Walking an antibody Fv across one face of a translation initiation factor

The target surface covered here is a mixed one. One face of a helix offers a greasy patch with acidic and basic residues around it, the loop after the helix exposes its backbone and leads into a strand with more positive charge, and loops from earlier in the chain complete the edge. The target is a translation initiation factor from a Planctomycetota bacterium, a protein of the kind that helps ribosomes begin protein synthesis. The binder is an antibody Fv, with a heavy chain (HC) and a light chain (LC). Everything below, shapes and outcomes alike, was computed by a model, and no experiment has checked it.

Target sequence: MPLDIPCPKCGSLRTCACLPPGPADTKPRVRQEVIKMRREKRGGGREIVILEGFHADVRLDDLARELKKRCGTGGTVKGPTIEIQGDHRDAIAAFLLERGFRSKRAGG

Starting design: VH: EVQLVQSGAEVKKPGESLKISCRGSGYSSDDSIIGWVRQMPGKGLEWMGIILVEESVTRYSPSFQGQVTISADKSINTAYLQWSSLKASDTAMYYCARVDSEGPRVYVDLDYWGQGTLVTVSS VL: DIQMTQSPSSLSASVGDRVTITCRASQSYINYLNWYQQKPGKTPKLLIYAANKLQSGVPSRFSGSGSGTDFTLTISSLQPEDFATYYCQQAYIRLGASFGQGTKVEIK

Backbone model:
């Protein structure tokens, strides 16, 4: 039975239009910081988690869309970062590992 | 020097529970990533899953999802593999190995291996 | 997860022979494939990572090549201590981390 393999760039299954078939995510071993999950408080007592440290070849819009679905919350891409509403760092870390990324909590 | 020391061999009956351990030393627990690999008698290596020990985040191979639990205690840099109800088909050698990964993408380069834990499940 | 298929399943060769073992991925896959050696009764040992990079302490007679779906481990001049089973492994966790079924190398 064939395996469903998520798109290496966007994480979408089966119907990805963002890249040709193939191994865009495979890289030589290179020293680099892991993804940071930083929690911030915002007005009105709301919290967000800011995701930082993605390499430039990562399609943040695609990743953010899937992450918002996984966490059941709002979020946005701001420059090189993704913001997710609410303190969902456990779910974010699990999602990121599914997409092949290691992450660590930063700043709280 | 990097070492992974696994708990000793186990002889169990079907239906019993079991938790085996893998203790790492010689590297920072902040960087501890452990993979588990099964080898049934006379068979090849099978990927079971990975745990990021400090983060306590796991990912299982589809074949093992729901069949075992991978966990860790970061305070002693130890990973665990456990069964709630063993079957005879769980008879195998179980290896833990350190994942030597740098940067944000996780590549499962298993550079140091534990000595293995032989689990025998029979009536 | 990607399936990895090795060939041959076993081979016999003489000391001094050039030995080639192949590993094929079930779907497109870029350049992060590992090779392991397991001698009888011993733990596995990483030989090659990232398709073609030699792990520290591994003799230079071992080499790896390939990209996409087809990968090769070569032993340029087989030695008596190379009697072992060799496994390839797709190493990017996003795509799984599956091993090939192994190739047993026997000395004639």
């Amino acid at each position: 039975m064939p395996l469903d393999i998520p798109c290496p760039k966007c994480g979408s299954l089966r119907t990805c239009a963002c890249l040709p078939p193939g191994p865009a995510d495979t890289k030589p071993r290179v020293r680099q910081e892991v993804i940071k999950m930083r929690r911030e408080k915002r007005g009105g007592g709301r919290e967000i988690v800011i995701l930082e440290g993605f390499h430039a070849d990562v399609r943040l819009d695609d990743l953010a869309r899937e992450l918002k679905k996984r966490c059941g919350t709002g979020g946005t891409v701001k420059g090189p970062t993704i913001e997710i509403q609410g303190d969902h760092r456990d779910a974010i870390a699990a999602f990121l590992l599914e997409r092949g990324f290691r992450s660590k909590r930063a700043g709280g | 020097e990097v070492q992974l020391v696994q708990s000793g061999a186990e002889v169990k009956k079907p239906g019993e529970s079991l938790k085996i351990s893998c203790r790492g030393s010689g590297y920072s627990s902040d960087d501890s990533i452990i993979g588990w690999v099964r080898q049934m008698p006379g068979k090849g290596l099978e990927w079971m899953g990975i745990i990021l020990v400090e983060e306590s985040v796991t990912r299982y191979s589809p074949s093992f999802q729901g069949q075992v639990t991978i966990s860790a205690d970061k305070s002693i840099n130890t990973a665990y593999l456990q069964w709630s109800s063993l079957k005879a088909s769980d008879t195998a050698m179980y290896y833990c190995a350190r994942v030597d990964s740098e940067g944000p993408r996780v590549y499962v380069d298993l550079d140091y291996w534990g000595q293995g834990t032989l689990v025998t499940v029979s009536s | 997860d990607i399936q990895m298929t090795q060939s041959p399943s076993s081979l016999s060769a003489s000391v001094g022979d050039r030995v080639t073992i192949t590993c094929r991925a079930s779907q497109s896959y870029i350049n992060y494939l590992n090779w392991y050696q397991q001698k009888p009764g011993k733990t596995p040992k990483l030989l090659i990572y990232a398709a073609n990079k030699l792990q520290s302490g591994v003799p230079s007679r071992f080499s790896g090549s390939g990209s996409g779906t087809d990968f090769t481990l070569t032993i340029s001049s087989l030695q008596p201590e190379d009697f072992a089973t060799y496994y390839c492994q797709q190493a990017y966790i996003r795509l799984g981390a599956s091993f090939g079924q192994g190739t047993k190398v026997e000395i004639k």

Residues are numbered sequentially along each chain, not by an antibody scheme. In the starting model, HC L52 and HC V57 in CDR-H2 covered target L97, with HC V57 also reaching target A93. HC I33 in CDR-H1 lay against target R102, and HC E55 formed a salt bridge with that same arginine. CDR-H3 met the loop through backbone hydrogen bonds from HC P104 to target R102 and from HC V106 to target G100. On the light chain, CDR-L3 supplied LC Y92, I93, R94 and L95, which reached target R99, G100 and I5. Each trial below was compared with the current lead, which at first was this starting design.

The first trial made the swap D30L in CDR-H1 of the HC. It came out behind in the prediction, so the starting design stayed the current lead. The backbone of HC D30 had hydrogen-bonded to target R102 and K104; with leucine, only the bond to target K104 remained, and the whole pose shifted. A likely reason is charge: aspartate is negative and suits a spot beside two positive residues, while leucine offers them nothing electrostatic.

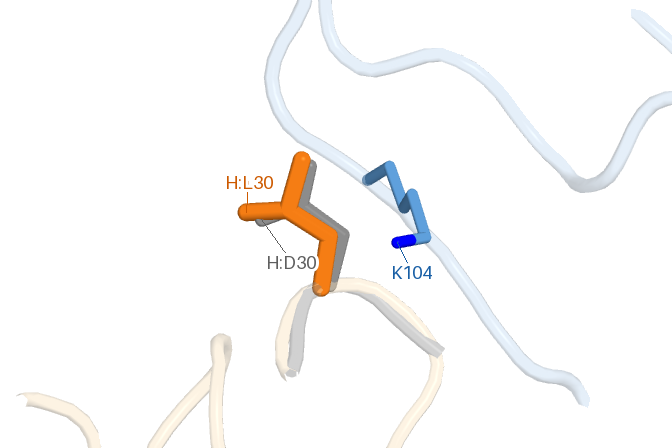
HC D30L beside target K104, with the old side chain in gray, the new one in orange and the target's residues in blue; the old binder is laid onto the new pose. Throughout, dashed lines are the polar contacts of just the one model drawn; only those that persist from model to model count as bonds in the text.

The second trial made the swap L52W in CDR-H2 of the HC. The complex was predicted to be strongly destabilized, and the starting design remained the lead. HC L52 had rested against target L97 and R102. With tryptophan the model reached no arrangement it could trust, so the new contacts cannot be read. The simplest inference is size: tryptophan is much bulkier than leucine and may not have fitted the space leucine filled.

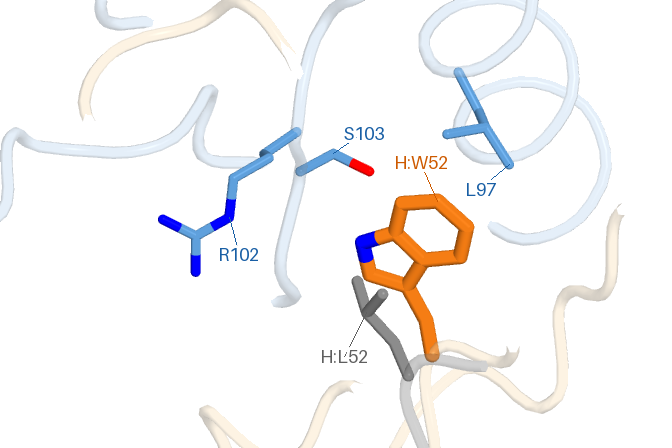
HC L52W near target L97, R102 and S103.

The third trial combined two HC swaps, R59E in CDR-H2 and P104G in CDR-H3. The pair came out ahead in the prediction and became the current lead. HC R59 had touched target L97 and E98, and its side chain had hydrogen-bonded to the backbone of E98. Glutamate kept the touch but put a negative charge near the negative target E98, which looks unhelpful taken alone. At HC 104, proline's contact with target I35 disappeared, while the backbone now hydrogen-bonded with target Q32 as well as R102. The pose shifted, costing the salt bridge from HC D100 to target R29 but giving LC R94 a new one with target E66. Perhaps glycine, having no side chain, let the loop sit closer, though the two swaps were not separated here.

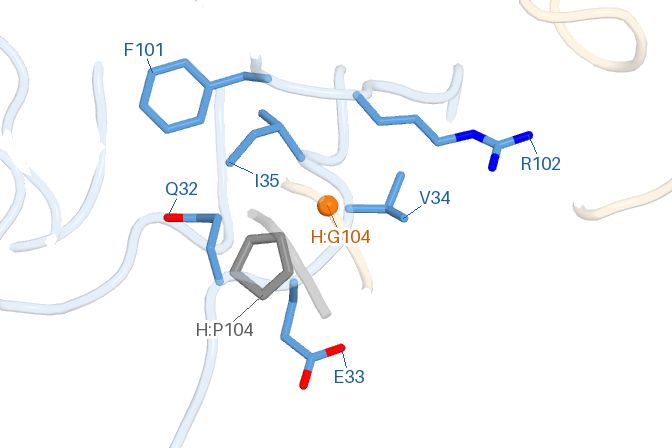
HC P104G with target Q32, E33, V34, I35, F101 and R102.

The fourth trial made two LC swaps, Y29Q in CDR-L1 and I93F in CDR-L3. The modelled interaction became much weaker, and the lead was unchanged. LC Y29 had lain against target I5, and glutamine made no lasting contact there. LC I93 had covered target L97 and E98, and phenylalanine still did, in a shifted pose. Phenylalanine's extra bulk may have disturbed the fit, but the contacts do not show which swap did the harm.

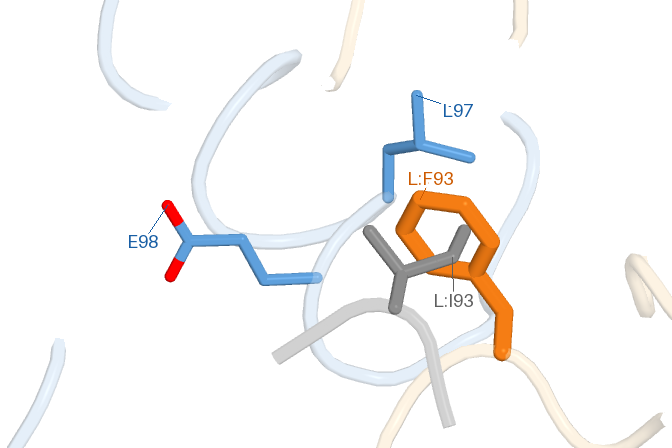
LC I93F over target L97 and E98.

The fifth trial made the swap Y92N in CDR-L3 of the LC. It came out behind, and the lead stood. In the current lead, LC Y92 only grazed target G11; asparagine only grazed target R14, and the pose moved. Such slight contacts explain little. Asparagine is smaller and lacks the aromatic ring, so the tyrosine may have mattered for more than its direct touch.

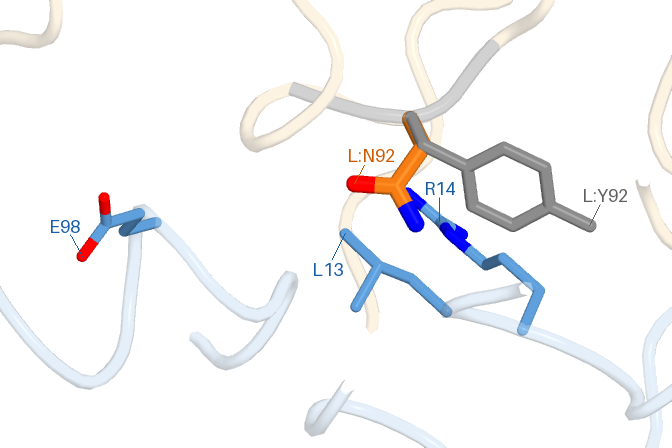
LC Y92N near target L13, R14 and E98, with the old binder laid onto the new pose.

The sixth trial paired I33W in CDR-H1 of the HC with I30Q in CDR-L1 of the LC. The prediction was far behind the current lead, which was kept. HC I33 had sat against target R102, whereas LC I30 had no lasting contact with the target. The model gave no dependable placement for the pair, so their new contacts are unknown. Tryptophan's bulk at the contacting position is a reasonable suspect, but only a suspect, since the swaps came together.

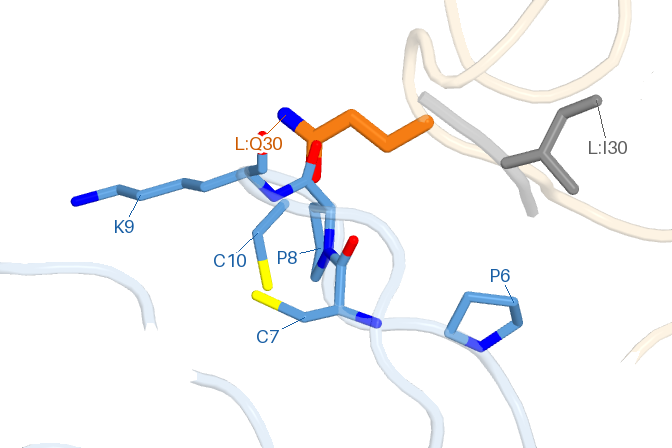
LC I30Q near target P6, C7, P8, K9 and C10, with the variant laid onto the earlier design's pose.

The seventh trial made the swap G104E in CDR-H3 of the HC. It was predicted to destabilize the complex badly, and the lead was kept. The backbone of HC G104 had bonded with target Q32 and R102. Glutamate kept the link to target R102, exchanged the other for one with target E33, and touched target I35 as the pose shifted. Backbone bonding therefore survived in part, yet the result was poor. The likely trouble is the presence of a sizeable side chain where glycine had none.

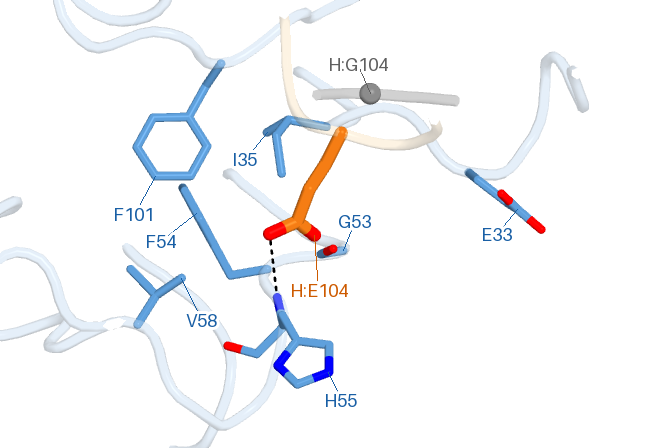
HC G104E with target E33, I35, G53, F54, H55, V58 and F101, the old binder laid onto the new pose.

The eighth trial made two LC swaps, Y29G in CDR-L1 and I93T in CDR-L3. Together they weakened the modelled interaction, and the lead did not change. Glycine at LC 29 lost the contact with target I5. Threonine at LC 93 gave up isoleucine's greasy cover of target L97 and E98 for a side-chain hydrogen bond to the backbone of L97. Nearby, LC R94 moved its salt bridge from target E66 to E98 and left target R99, while LC Y32 gained a contact with target P8. A polar side chain is probably a poorer match for target L97 than isoleucine, though the loss at LC 29 may have contributed.

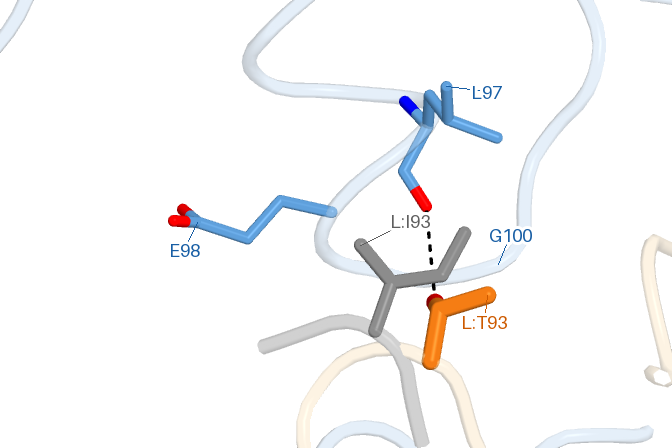
LC I93T near target L97, E98 and G100.

The ninth trial joined G104S in CDR-H3 of the HC to Y29G in CDR-L1 of the LC. It landed far behind in the prediction, leaving the lead in place. The positions had contributed backbone bonds to target Q32 and R102 and a contact with target I5, respectively. No trustworthy pose emerged for the pair, so what replaced those contacts is unknown. Even serine's small side chain may have been too much at HC 104, but this trial cannot separate the two swaps.

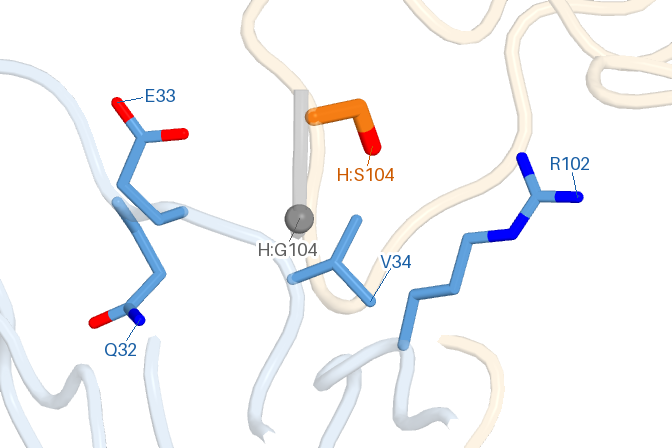
HC G104S near target Q32, E33, V34 and R102, with the variant laid onto the earlier design's pose.

The tenth trial combined E102S in CDR-H3 of the HC with Y29M in CDR-L1 of the LC. The prediction was essentially level with the current lead, so the swaps were not carried forward. HC E102 had brushed target R31 and Q32; serine formed a hydrogen bond with target R31. Methionine lost tyrosine's contact with target I5, but LC Y92 now reached that isoleucine and LC Y32 touched target P8. These gains may have offset the loss.

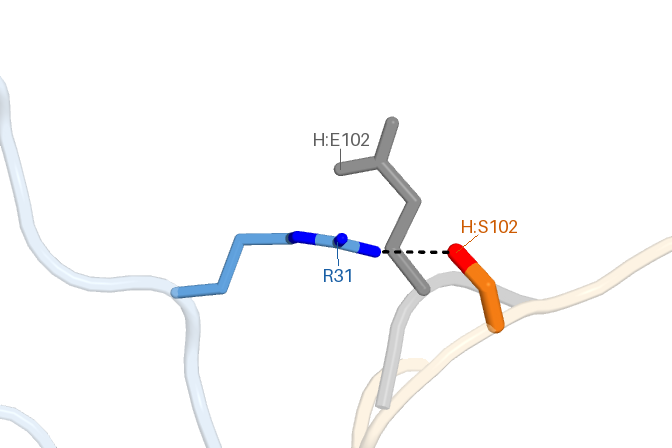
HC E102S beside target R31.

The eleventh trial removed two arginines, with R105I in CDR-H3 of the HC and R94G in CDR-L3 of the LC. The modelled interaction grew much weaker, and the lead was retained. HC R105 had lain against target Q32 while its side chain hydrogen-bonded to the backbone of target R99 and G100; isoleucine instead touched target L97, G100 and R102. LC R94 had made a salt bridge with target E66, a backbone bond with target E98 and contacts with target L13 and R99, and glycine kept only a faint brush with E98. The pose shifted, and HC V57 and HC E59 both came away from target L97. Losing two charged, hydrogen-bonding side chains is the likely cause, with no way to divide the blame.

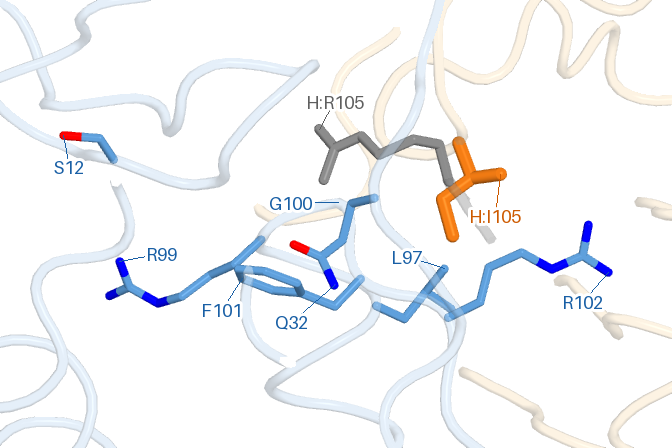
HC R105I with target S12, Q32, L97, R99, G100, F101 and R102.

The twelfth trial paired V106Y in CDR-H3 of the HC with I93L in CDR-L3 of the LC. The complex was predicted to be much less stable, and the lead stayed. HC V106 had lain over target L97, G100 and R102 and shared backbone hydrogen bonding with target G100, while LC I93 covered target L97 and E98. The model could not place the altered pair reliably. Tyrosine is far larger than valine and may have crowded this close contact, but the leucine swap came with it and cannot be cleared.

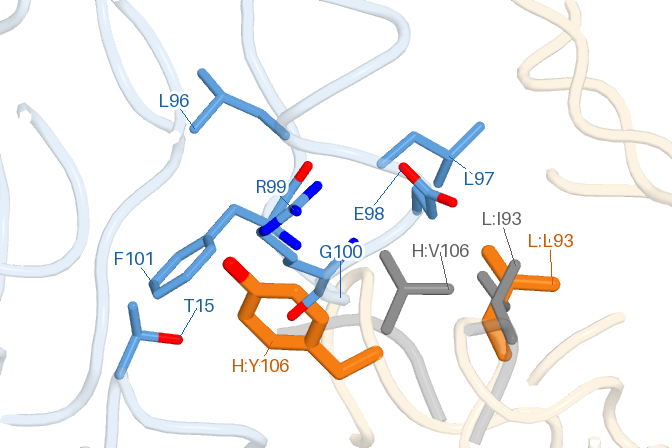
HC V106Y and LC I93L near target T15, L96, L97, E98, R99, G100 and F101, with the variant laid onto the earlier design's pose.

The thirteenth trial made two swaps in CDR-H3 of the HC, E102Q and G104F. It finished far behind, and nothing was carried forward. HC E102 had only skimmed target R31 and Q32, whereas HC G104 had held its backbone bonds to target Q32 and R102. Again there was no reliable pose to inspect. The large aromatic ring replacing glycine is the more plausible problem, although the swaps were tried together.

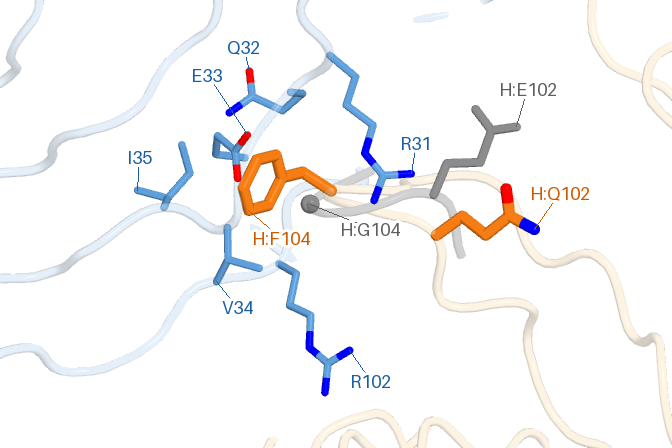
HC G104F and HC E102Q near target R31, Q32, E33, V34, I35 and R102, with the variant laid onto the earlier design's pose.

The fourteenth trial made the swap Y32R in CDR-L1 of the LC. It came out ahead in the prediction and became the current lead. Neither tyrosine nor arginine held a lasting contact with the target at this position. The one recorded change was nearby, where LC Y92 now lay against target L13. That is a modest gain, and the contacts do not really explain the improvement.

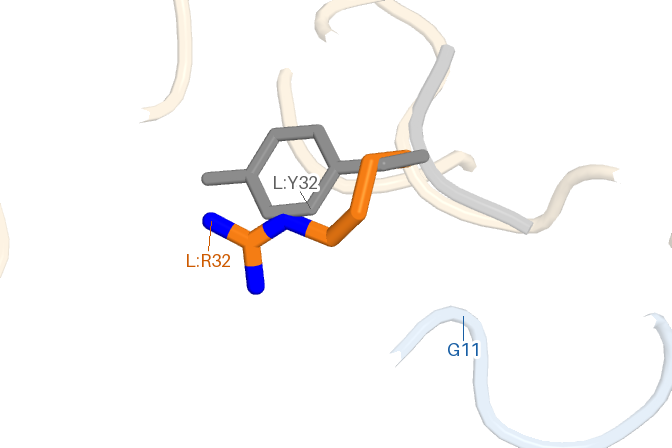
LC Y32R near target G11.

The fifteenth trial made two swaps in CDR-H3 of the HC, G104Q and V106I. The modelled interaction became far weaker, and the lead with LC R32 was kept. Both positions had been bonding through their backbones, HC G104 with target Q32 and R102 and HC V106 with target G100. The new pose was too uncertain to interpret. Glutamine's added side chain at HC 104 is a likely culprit, while isoleucine is only slightly larger than valine; still, this trial alone does not separate them.

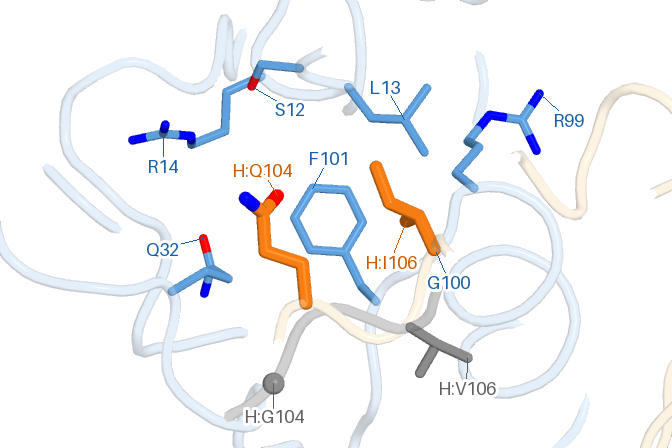
HC G104Q and HC V106I near target S12, L13, R14, Q32, R99, G100 and F101, with the variant laid onto the earlier design's pose.

The sixteenth trial made the swap G104L in CDR-H3 of the HC, this time with no partner. It was predicted to destabilize the complex strongly, and the lead was unchanged. Glycine's backbone bonds to target Q32 and R102 could not be followed into the variant, which had no dependable pose. As with glutamate, a single swap was enough to do the damage, which fits the idea that a side chain is poorly accommodated here.

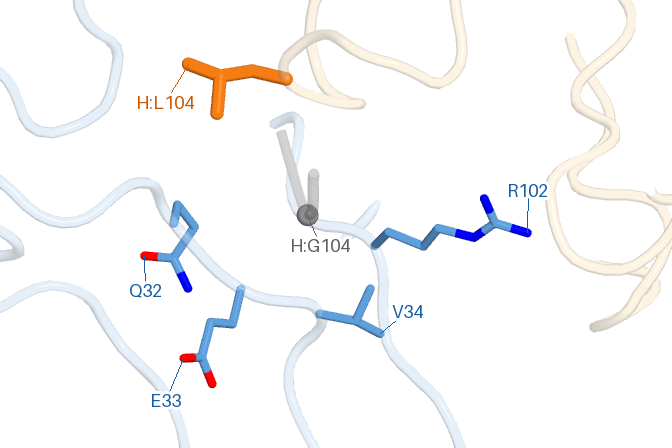
HC G104L near target Q32, E33, V34 and R102, with the variant laid onto the earlier design's pose.

The seventeenth trial made the swap N31D in CDR-L1 of the LC. The prediction barely moved, so asparagine was kept in the lead. Neither residue held a lasting contact with the target. LC Y92 did lose its touch on target L13, evidently without much consequence. A charge added at a position that makes no steady contact might well have little effect.

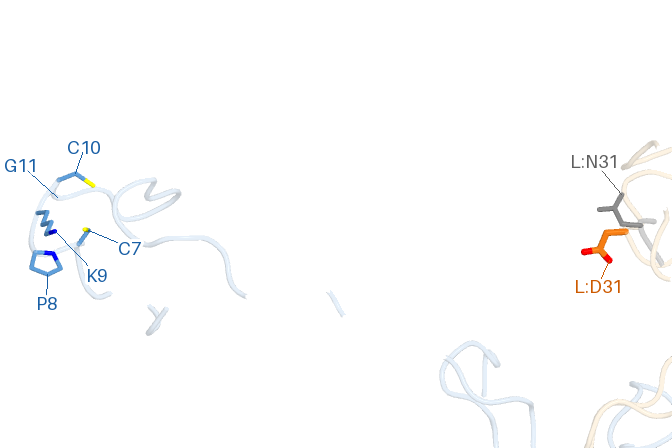
LC N31D near target C7, P8, K9, C10 and G11.

The eighteenth trial made two HC swaps, E59N in CDR-H2 and V106I in CDR-H3. The pair was predicted to stabilize the complex and became the lead. HC E59 had touched target L97 and E98 with its negative charge close to that of E98; asparagine kept the contact with L97 only. HC I106 kept the backbone bonding with target G100 and lay against G100 and R102, no longer against L97. The pose shifted, LC L95 gained target I5, and LC Y92 lost target L13. Removing the like charge near target E98 is a plausible help, but the share owed to each swap is unknown.

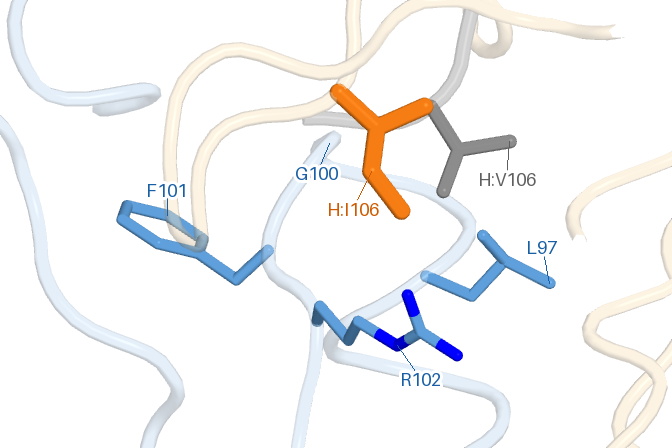
HC V106I with target L97, G100, F101 and R102.

That last lead was the best design overall, and it was predicted to be far ahead of the starting one. It differs from the start by R59N, P104G and V106I in the HC and Y32R in the LC.

Final design: VH: EVQLVQSGAEVKKPGESLKISCRGSGYSSDDSIIGWVRQMPGKGLEWMGIILVEESVTNYSPSFQGQVTISADKSINTAYLQWSSLKASDTAMYYCARVDSEGGRIYVDLDYWGQGTLVTVSS VL: DIQMTQSPSSLSASVGDRVTITCRASQSYINRLNWYQQKPGKTPKLLIYAANKLQSGVPSRFSGSGSGTDFTLTISSLQPEDFATYYCQQAYIRLGASFGQGTKVEIK

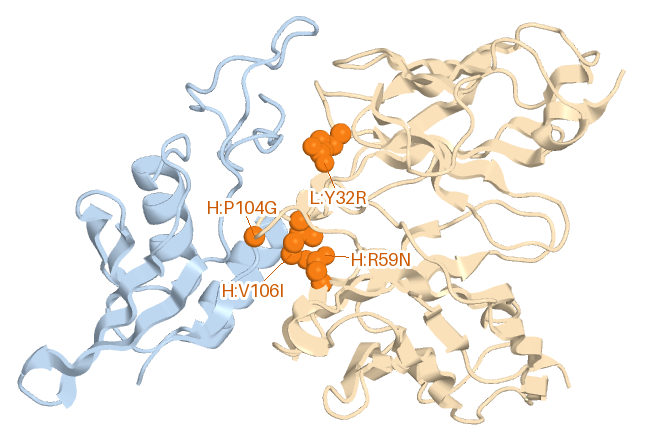
The whole final complex, with the target in pale blue, the binder in pale orange and the side chains that differ from the start as orange spheres.

Taken together, the predictions favor a binder that covers target L97 with modest greasy side chains while meeting the loop after it through backbone bonds. HC L52 and V57 and LC I93 do the covering. Tryptophan at HC 52 was strongly disfavored on its own; at LC 93, phenylalanine, threonine and leucine all appeared in losing pairs, so isoleucine is the safer choice there, not a proven need. HC I33 belongs against target R102, with a similar caution about tryptophan.

The clearest preference is for glycine at HC 104, beside target Q32 and R102. Glutamate and leucine each failed there alone, and serine, phenylalanine and glutamine failed in company. Next to it, HC 106 accepts valine or isoleucine against target G100, while tyrosine looks risky.

Charge should be matched to its surroundings. An acid at HC 30 is favored near target R102 and K104, and HC E55, never varied, pairs with R102. HC R105 and LC R94 are best kept together, the first for the exposed backbone of target R99 and G100, the second for target E66. Near target E98, neutral asparagine at HC 59 appeared in the best design, though its own effect was not isolated. At the edge, tyrosine is preferred at LC 92 and arginine at LC 32, for reasons the contacts leave open. What to avoid, above all, is added bulk where the HC loop runs close to the target, and giving up the arginines that serve its charged and polar groups.